# Fitting a minibinder to a bacterial PAS domain

The surface our binder covered ran from an N-terminal helix, past a loop, and across a largely hydrophobic sheet. It belonged to a bacterial PAS fold-4 domain-containing protein. Every structure and binding effect here was calculated, and none was observed in an experiment.

The target: MTADELRVVTEVPFLFWVKDQTGVYLWGNRKICQLAGDDVTGKTDRELPWSNNADALKAADDRVFSSGKPEYLQEYVDKSSCGEATLSVCKWLDEFEGRDCCFGISFIVDSQ

The starting minibinder, 77 residues long: MKDIEELLKEDKKNPDVLLARILFKAYQKKKEAVKEYYDDEEEIEEKLEEFLERISEQAPNAYEKPVKLFEKLIKNQ

Backbone model:
């Protein structure tokens, strides 16, 4: 999967993102960048408004890298452009630009 | 079924086909993850239907074509 190919998910109304093994966002669609209030590319969760939750988010990412198995979970962010949010998240290992990366699709849970 | 295979053989640079394939990959990964967590097929189906509903309900009319193609891929898996 390349960044050019991912352009087709740029405008979908849910979050789509790619992180490398160190937790750096290599790509994020418009929705996740809106939630962050910034372009996420080149940043970690510690450099985004939800920095307090970065360790928990990375722990889940690390399980995907170590197991090679996808994960389904709810993740909490205490700070975003929308305030507090709970996310329904699916993460999986896949290739991005020739590297093994953690891909994610996330939905903001309506009930907060 | 042959219509789905013909659409998939179209140029993978077709943005509707590419988006449908990306959504289908996410669905397959969701299914794999849910099956690790649940043994009950009814609960597994409920979680997968929830995922599909979020995609279809949140997608604007501009994404109707790739979402329909994605749904056809699911029916033919």
């Amino acid at each position: 999967m390349t960044a050019d190919e991912l352009r087709v998910v740029t405008e979908v109304p849910f979050l789509f993102w790619v992180k490398d093994q160190t937790g750096v966002y290599l790509w994020g669609n418009r929705k996740i960048c809106q939630l962050a209030g910034d372009d996420v590319t080149g940043k970690t969760d510690r450099e985004l408004p939800w920095s307090n939750n970065a360790d928990a988010l990375k722990a889940a990412d690390d399980r995907v890298f170590s197991s090679g198995k996808p994960e389904y979970l709810q993740e909490y962010v205490d700070k975003s452009s929308c305030g507090e949010a709970t996310l329904s998240v699916c993460k999986w290992l896949d290739e991005f630009e020739g590297r093994d990366c953690c891909f994610g699709i996330s939905f903001i849970v309506d009930s907060q | 079924m042959k219509d789905i295979e013909e659409l998939l053989k179209e140029d993978k640079k077709n943005p509707d086909v590419l988006l449908a394939r990306i959504l289908f990959k996410a669905y397959q990964k969701k299914k794999e993850a849910v099956k690790e967590y649940y043994d009950d097929e009814e609960e597994i189906e409920e979680k997968l239907e929830e995922f599909l509903e979020r995609i279809s309900e949140q997608a604007p009319n501009a994404y109707e074509k790739p979402v329909k193609l994605f749904e056809k891929l699911i029916k033919n898996q």

The binder's second helix stretched from the target's Met1 to its Tyr72, while the third helix and following loop covered target Phe107, Phe14 and Pro13. In each round, a script mutated the incumbent, the best design so far.

## I22F, E32F, P60W and Y63N

We began with helix 2, where Ile22 met target Met1, Val9 and Phe16, and Glu32 met target Pro70. In the loop, Pro60 touched target Pro13, and Tyr63 hydrogen-bonded to the target backbone at Glu11 and Val12.

The mutations were predicted to be severely damaging, and no reliable complex emerged. Added bulk or lost hydrogen bonds could have been responsible.

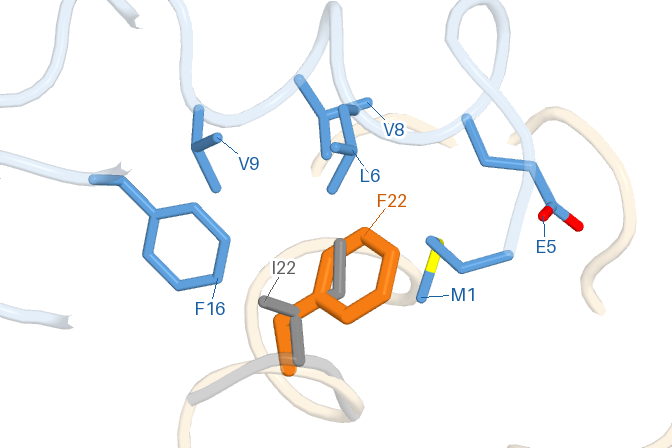
I22F overlaid on the earlier pose near target Met1, Val9 and Phe16, with the old side chain gray, the new one orange and target residues blue. Only one of the repeated predictions is pictured each time, with dashes for its possible hydrogen bonds; only those that persist from model to model count as bonds in the text.

## E49Q and A62K

Neither Glu49 in helix 3 nor Ala62 in the loop had steady target contacts.

This pair outperformed the start in silico and became the incumbent. Gln49 stayed clear, while Lys62 grazed target Glu11. Both mutations made the binder more positive, which perhaps suited that acidic neighbor.

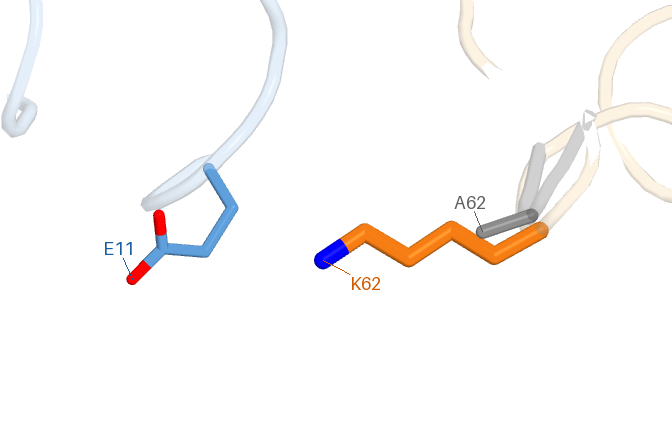
A62K beside target Glu11.

## L18A, K25M, A33R and Y37K

Along helix 2, Leu18 touched target Glu5 and Val8, and Lys25 formed a salt bridge with target Asp94. Ala33 sat against target Pro70, Glu71 and Tyr72, and Tyr37 brushed the latter two.

The variant underperformed badly in silico, with no trustworthy placement. Lost packing, the missing charge partner or crowding by arginine might explain it.

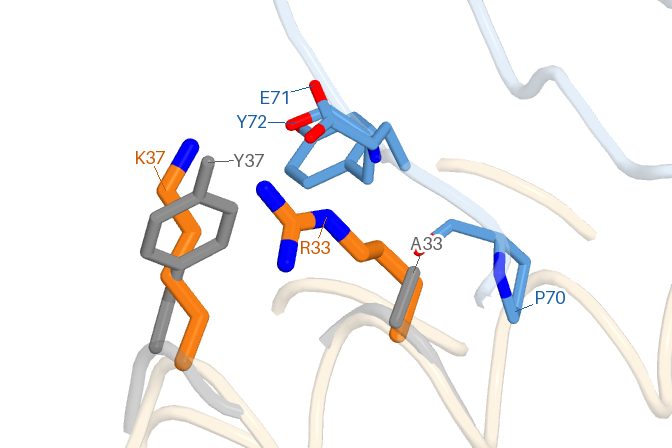
A33R and Y37K overlaid on the earlier pose near target Pro70, Glu71 and Tyr72.

## K30L, L52I, R54E and Q58R

Lys30 in helix 2 lay against target Tyr72 and Cys90. In helix 3, Leu52 made no steady contact, Arg54 met target Phe107 and Val109, and Gln58 met target Pro13.

The set was predicted to be tolerated, but the incumbent stayed. Leu30 kept lysine's partners, Glu54 lost target Val109, and Arg58 hydrogen-bonded to the backbone of target Ile108. Gains and losses may have cancelled.

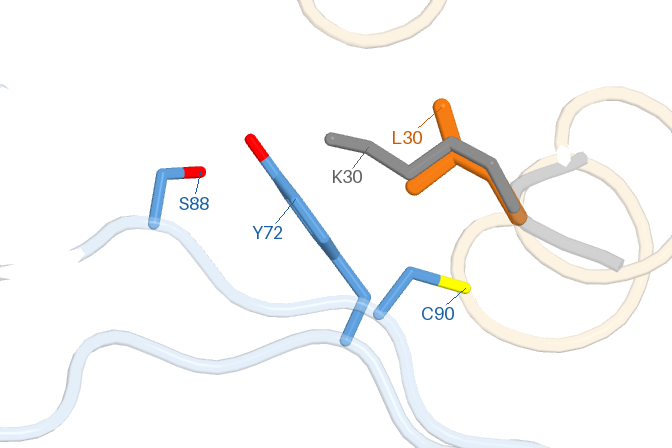
K30L beside target Tyr72 and Cys90.

## Q58K and P60D

Gln58 and Pro60 both rested against target Pro13.

In silico, the pair drew level with the incumbent, which remained. Lys58 held the contact, Asp60 let go, and binder Ile55 lost target Phe14. Pro60's contact therefore seemed dispensable.

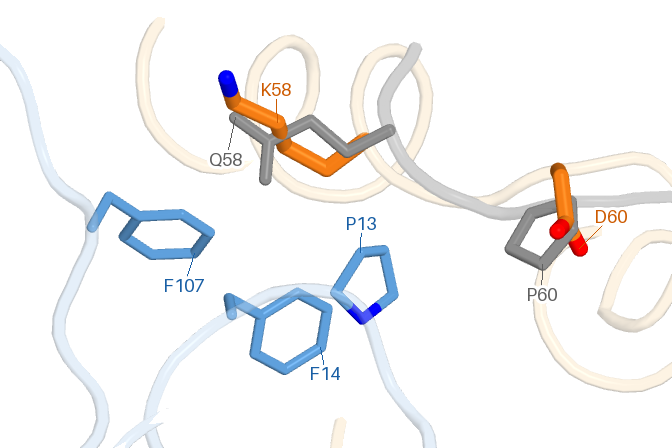
Q58K and P60D near target Pro13, Phe14 and Phe107.

## L23A, K25F, K30M and A33I

Back in helix 2, Leu23 touched target Phe14, Lys25 paired with target Asp94, Lys30 met target Tyr72 and Cys90, and Ala33 faced target Pro70 through Tyr72.

Heavy damage was predicted, and the binder found no dependable position. As in round 3, removing the salt bridge and enlarging Ala33 were both suspects.

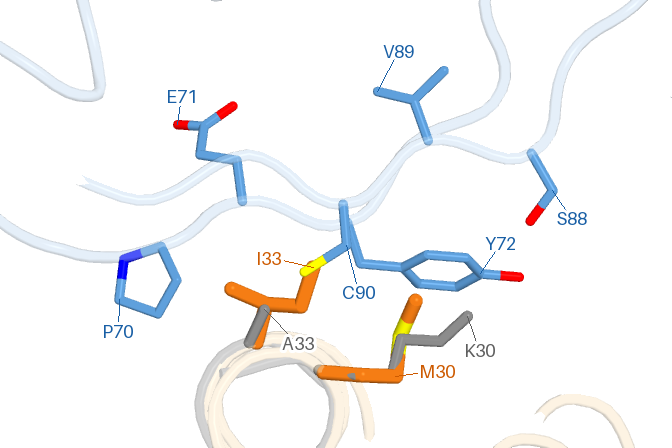
A33I and K30M overlaid on the earlier pose near target Pro70, Tyr72 and Cys90.

## E32F, Y37L, K62V and Y63I

Glu32 touched target Pro70, and Tyr37 grazed target Glu71 and Tyr72. In the loop, Lys62 brushed target Glu11, while Tyr63 covered target Glu11 and Val12.

This variant greatly underperformed in silico. Phe32 added target Lys69 and Leu37 settled against target Tyr72, but both loop positions lost target Glu11. Greasy side chains may have been poor partners for these charged edges.

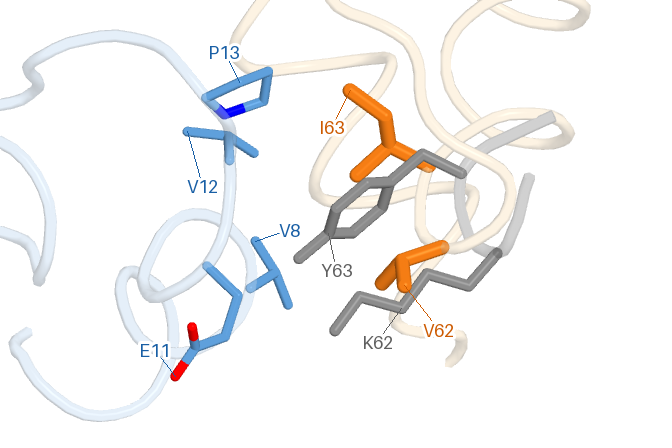
Y63I and K62V near target Glu11 and Val12.

## I22L and E32D

Next came two conservative mutations: at Ile22, against target Met1, Val9 and Phe16, and at Glu32, against target Pro70.

Together they were predicted to be very damaging. Leu22 kept only target Met1, the shorter Asp32 scarcely reached target Pro70, and binder Leu19 and Ile55 lost contacts too. Similar chemistry apparently did not guarantee a similar fit.

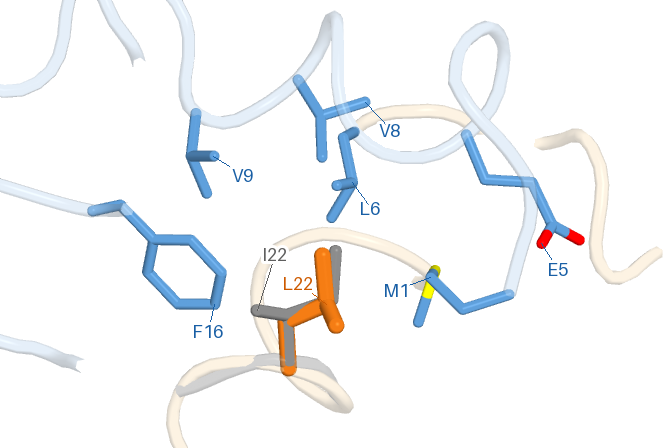
I22L near target Met1, Val9 and Phe16.

## N14D, K30L, Y37Q and P66A

Asn14 in a loop and Pro66 in helix 4 had no steady target contacts. Lys30 met target Tyr72 and Cys90, and Tyr37 skimmed target Glu71 and Tyr72.

The combination was predicted to be advantageous and became the incumbent. Gln37 lay against target Tyr72 and hydrogen-bonded to its backbone, while Leu30 offered lysine's partners an uncharged surface. Both plausibly helped, though neither was tested alone, and K30L had earlier appeared in a neutral set.

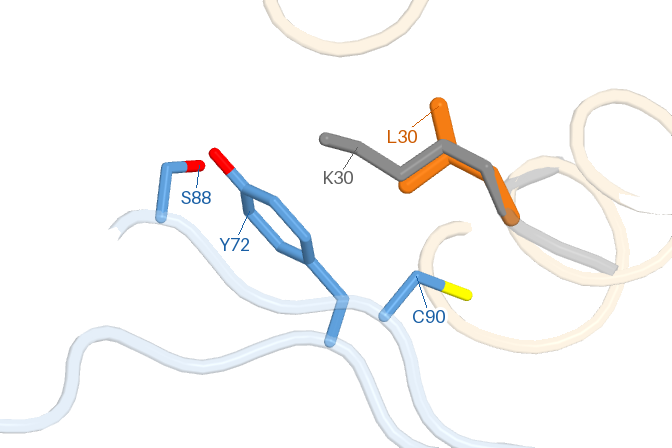
K30L next to target Tyr72 and Cys90.

## L19F, K29N, E32M and A59E

In helix 2, Leu19 touched target Val8 and Val12, Lys29 spanned target Pro70 and Trp92, and Glu32 met target Pro70. The loop's Ala59 grazed target Pro13.

The variant underperformed in silico. Phe19 added target Val9, but Asn29 lost target Pro70 and Glu59 made no steady contact. Binder Leu23 and Ala26 also left target Phe14 and Ile105, suggesting that the helix had shifted.

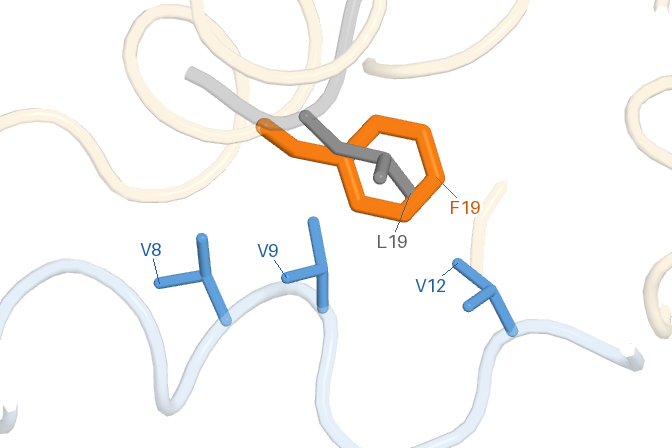
L19F among target Val8, Val9 and Val12.

## L19M, K29R, A33M and E50S

Leu19 again started against target Val8 and Val12, Lys29 against target Pro70 and Trp92, and Ala33 against target Pro70 through Tyr72. Glu50 in helix 3 brushed target Tyr72.

The predicted damage was large. Met33 reached target Cys90, yet Arg29 and Glu32 lost target Pro70, and Ala26 lost target Ile105. Methionine at position 33 may have propped the helix away from the sheet.

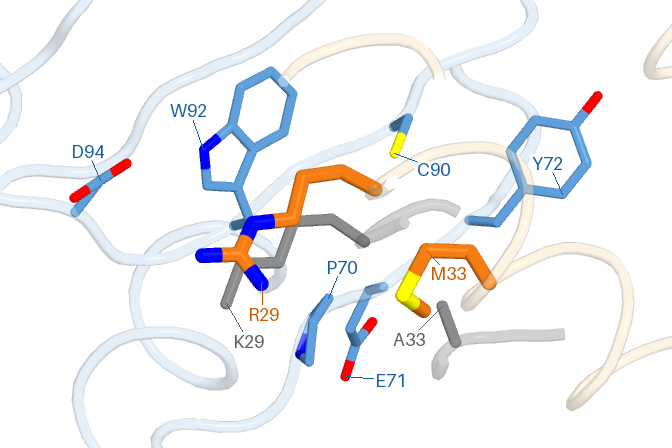
A33M and K29R near target Pro70, Tyr72, Cys90 and Trp92.

## I22L, K29N, E50N and P60I

Ile22 met target Met1, Val9 and Phe16, and Lys29 met target Pro70 and Trp92. Glu50 grazed target Tyr72, and Pro60 touched target Pro13.

These mutations were predicted to be tolerated, without displacing the incumbent. Leu22 touched target Met1 and Leu6, Asn29 kept lysine's partners, and Asn50 and Ile60 had no steady contacts. That shifted suspicion in round 8 toward E32D, although the backgrounds differed.

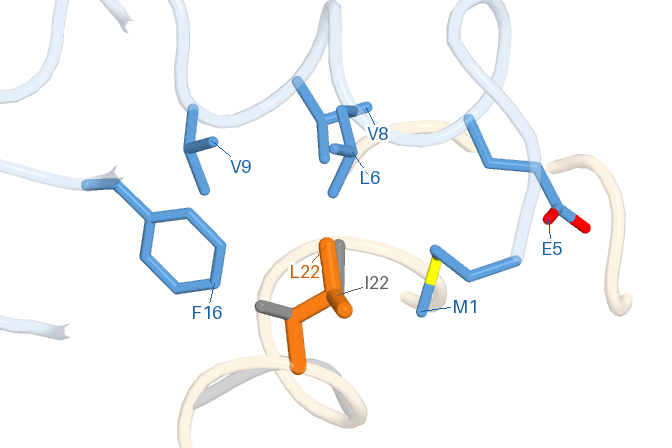
I22L near target Met1, Leu6, Val9 and Phe16.

## A26P and K29P

Midway along helix 2, Ala26 nestled against target Trp92 and Ile105, and Lys29 against target Pro70 and Trp92.

The prolines underperformed drastically in silico. Position 26 lost target Ile105, and binder Glu36 lost its salt bridge with target Lys69. Proline cannot donate a backbone hydrogen bond, so the helix was probably distorted.

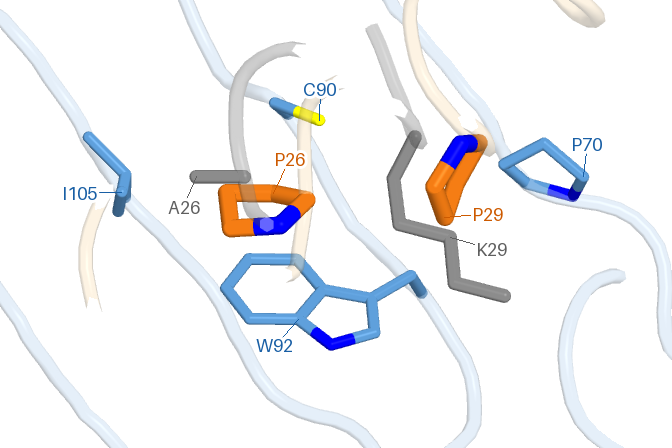
A26P and K29P near target Pro70, Trp92 and Ile105.

## L18F and A33L

Leu18 touched target Glu5 and Val8, while Ala33, further along the helix, faced target Pro70 through Tyr72.

Enlarging both was predicted to be highly damaging. Phe18 spread onto target Met1, Leu6 and Val9, but binder Ala26 lost target Ile105 and Leu30 lost target Cys90. Extra bulk near the ends seemed to unseat the middle.

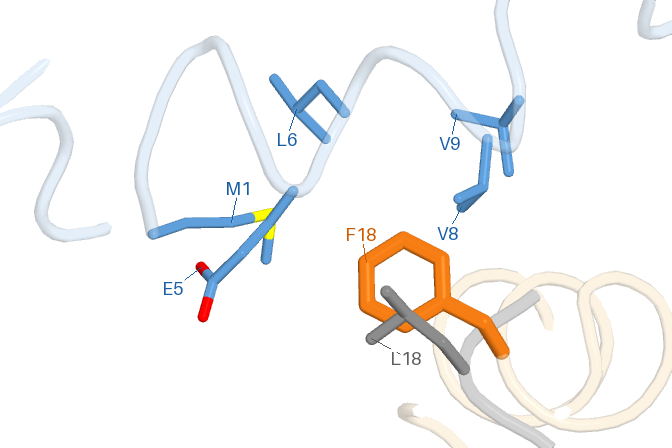
L18F near target Met1, Glu5, Val8 and Val9.

## E32M and A33L

Glu32 leaned on target Pro70, and its neighbor Ala33 on target Pro70 through Tyr72.

In silico, this pair underperformed by a wide margin. Met32 disengaged, and the same contacts with target Ile105 and Cys90 vanished. That repetition pointed to Leu33 acting as a wedge, though it was never tested alone.

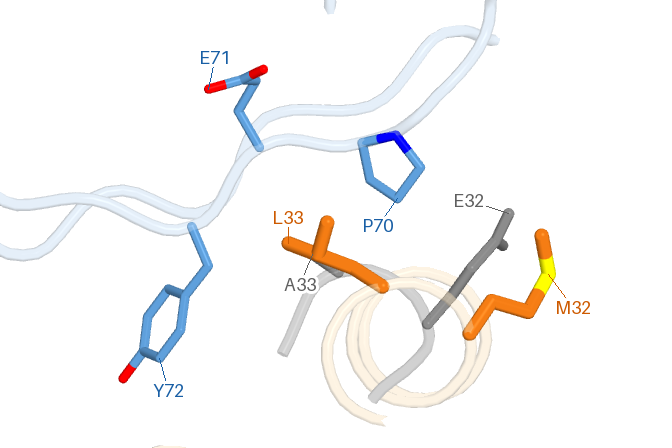
A33L and E32M beside target Pro70, Glu71 and Tyr72.

## L7Y and A59M

Leu7 in helix 1 had no steady target contact, and the loop's Ala59 only skimmed target Pro13.

The pair outperformed the incumbent in silico and replaced it. Met59 reached target Val12, Pro13 and Phe14, although binder Gln58 lost target Pro13 and Tyr63 lost target Glu11. Flexible, nonpolar methionine probably suited this hydrophobic patch, but an indirect contribution from Tyr7, which stayed clear, remained possible.

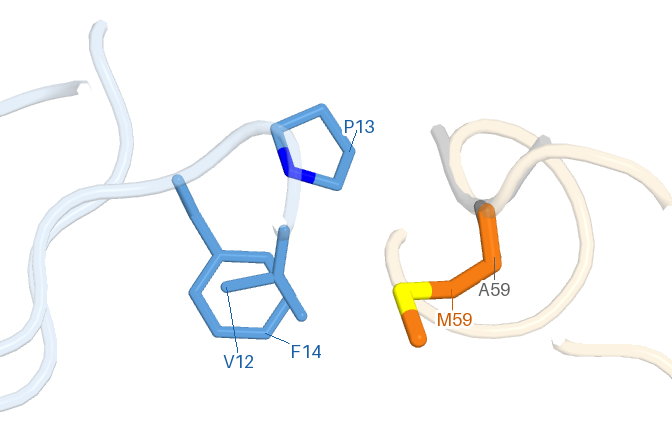
A59M against target Val12, Pro13 and Phe14.

## L18T, L19V, I22Y and A26V

In helix 2, Leu18 touched target Glu5 and Val8, Leu19 target Val8, Ile22 target Met1, Val9 and Phe16, and Ala26 target Trp92 and Ile105.

A severely damaging effect was predicted. Tyr22 hydrogen-bonded to the backbone of target Glu5 but left target Phe16, while binder Ile55 and Met59 lost target Phe107 and Phe14. The new bond apparently could not compensate for poorer aromatic packing.

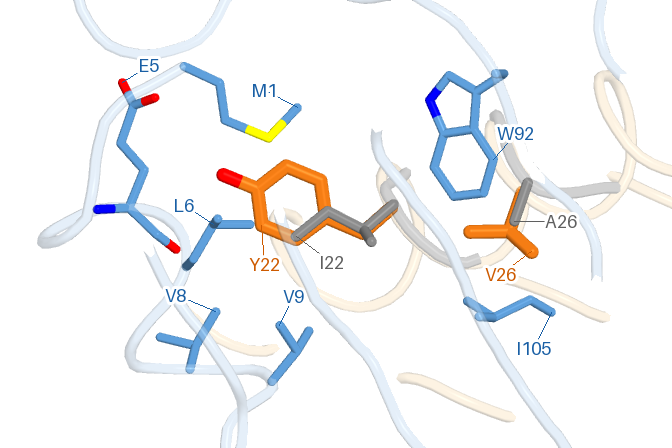
I22Y and A26V near target Glu5, Val9, Trp92 and Ile105.

## What this target wanted

The best design was the incumbent from round 16, carrying L7Y, N14D, K30L, Y37Q, E49Q, A59M, A62K and P66A. It far outperformed the start in silico, with a confidently predicted interface.

Its sequence: MKDIEEYLKEDKKDPDVLLARILFKAYQKLKEAVKEQYDDEEEIEEKLQEFLERISEQMPNKYEKAVKLFEKLIKNQ

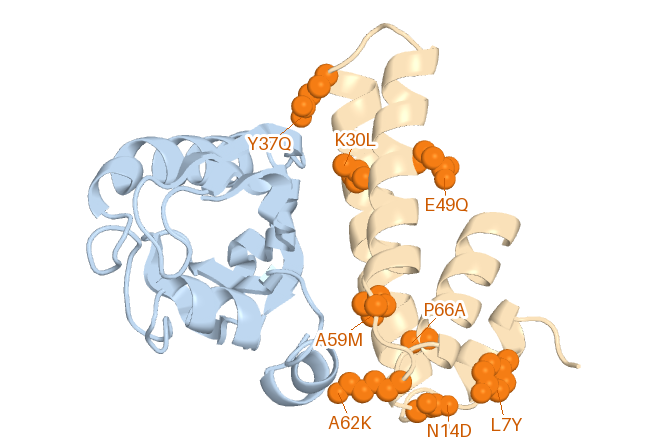
The final complex, with the target pale blue, the binder pale orange and mutated side chains as orange spheres.

The predictions favored aliphatic side chains at binder positions 18, 19, 22, 23 and 30, with Phe51 and Ile55 covering target Phe107 and methionine at 59 against target Val12 through Phe14. They favored keeping Ala26 and Ala33 small, probably so that helix 2 could lie close to the sheet.

Around the rim, the favored design paired Lys25, Glu36 and Lys62 with target Asp94, Lys69 and Glu11, respectively. It also retained Glu32 and Tyr63, and used Gln37 to hydrogen-bond to the target backbone.

Because mutations always came in groups, these individual preferences remained inferences. The predictions argued against prolines within helix 2, bulk at position 33, and gaining local contacts at the expense of the fit along the whole helix.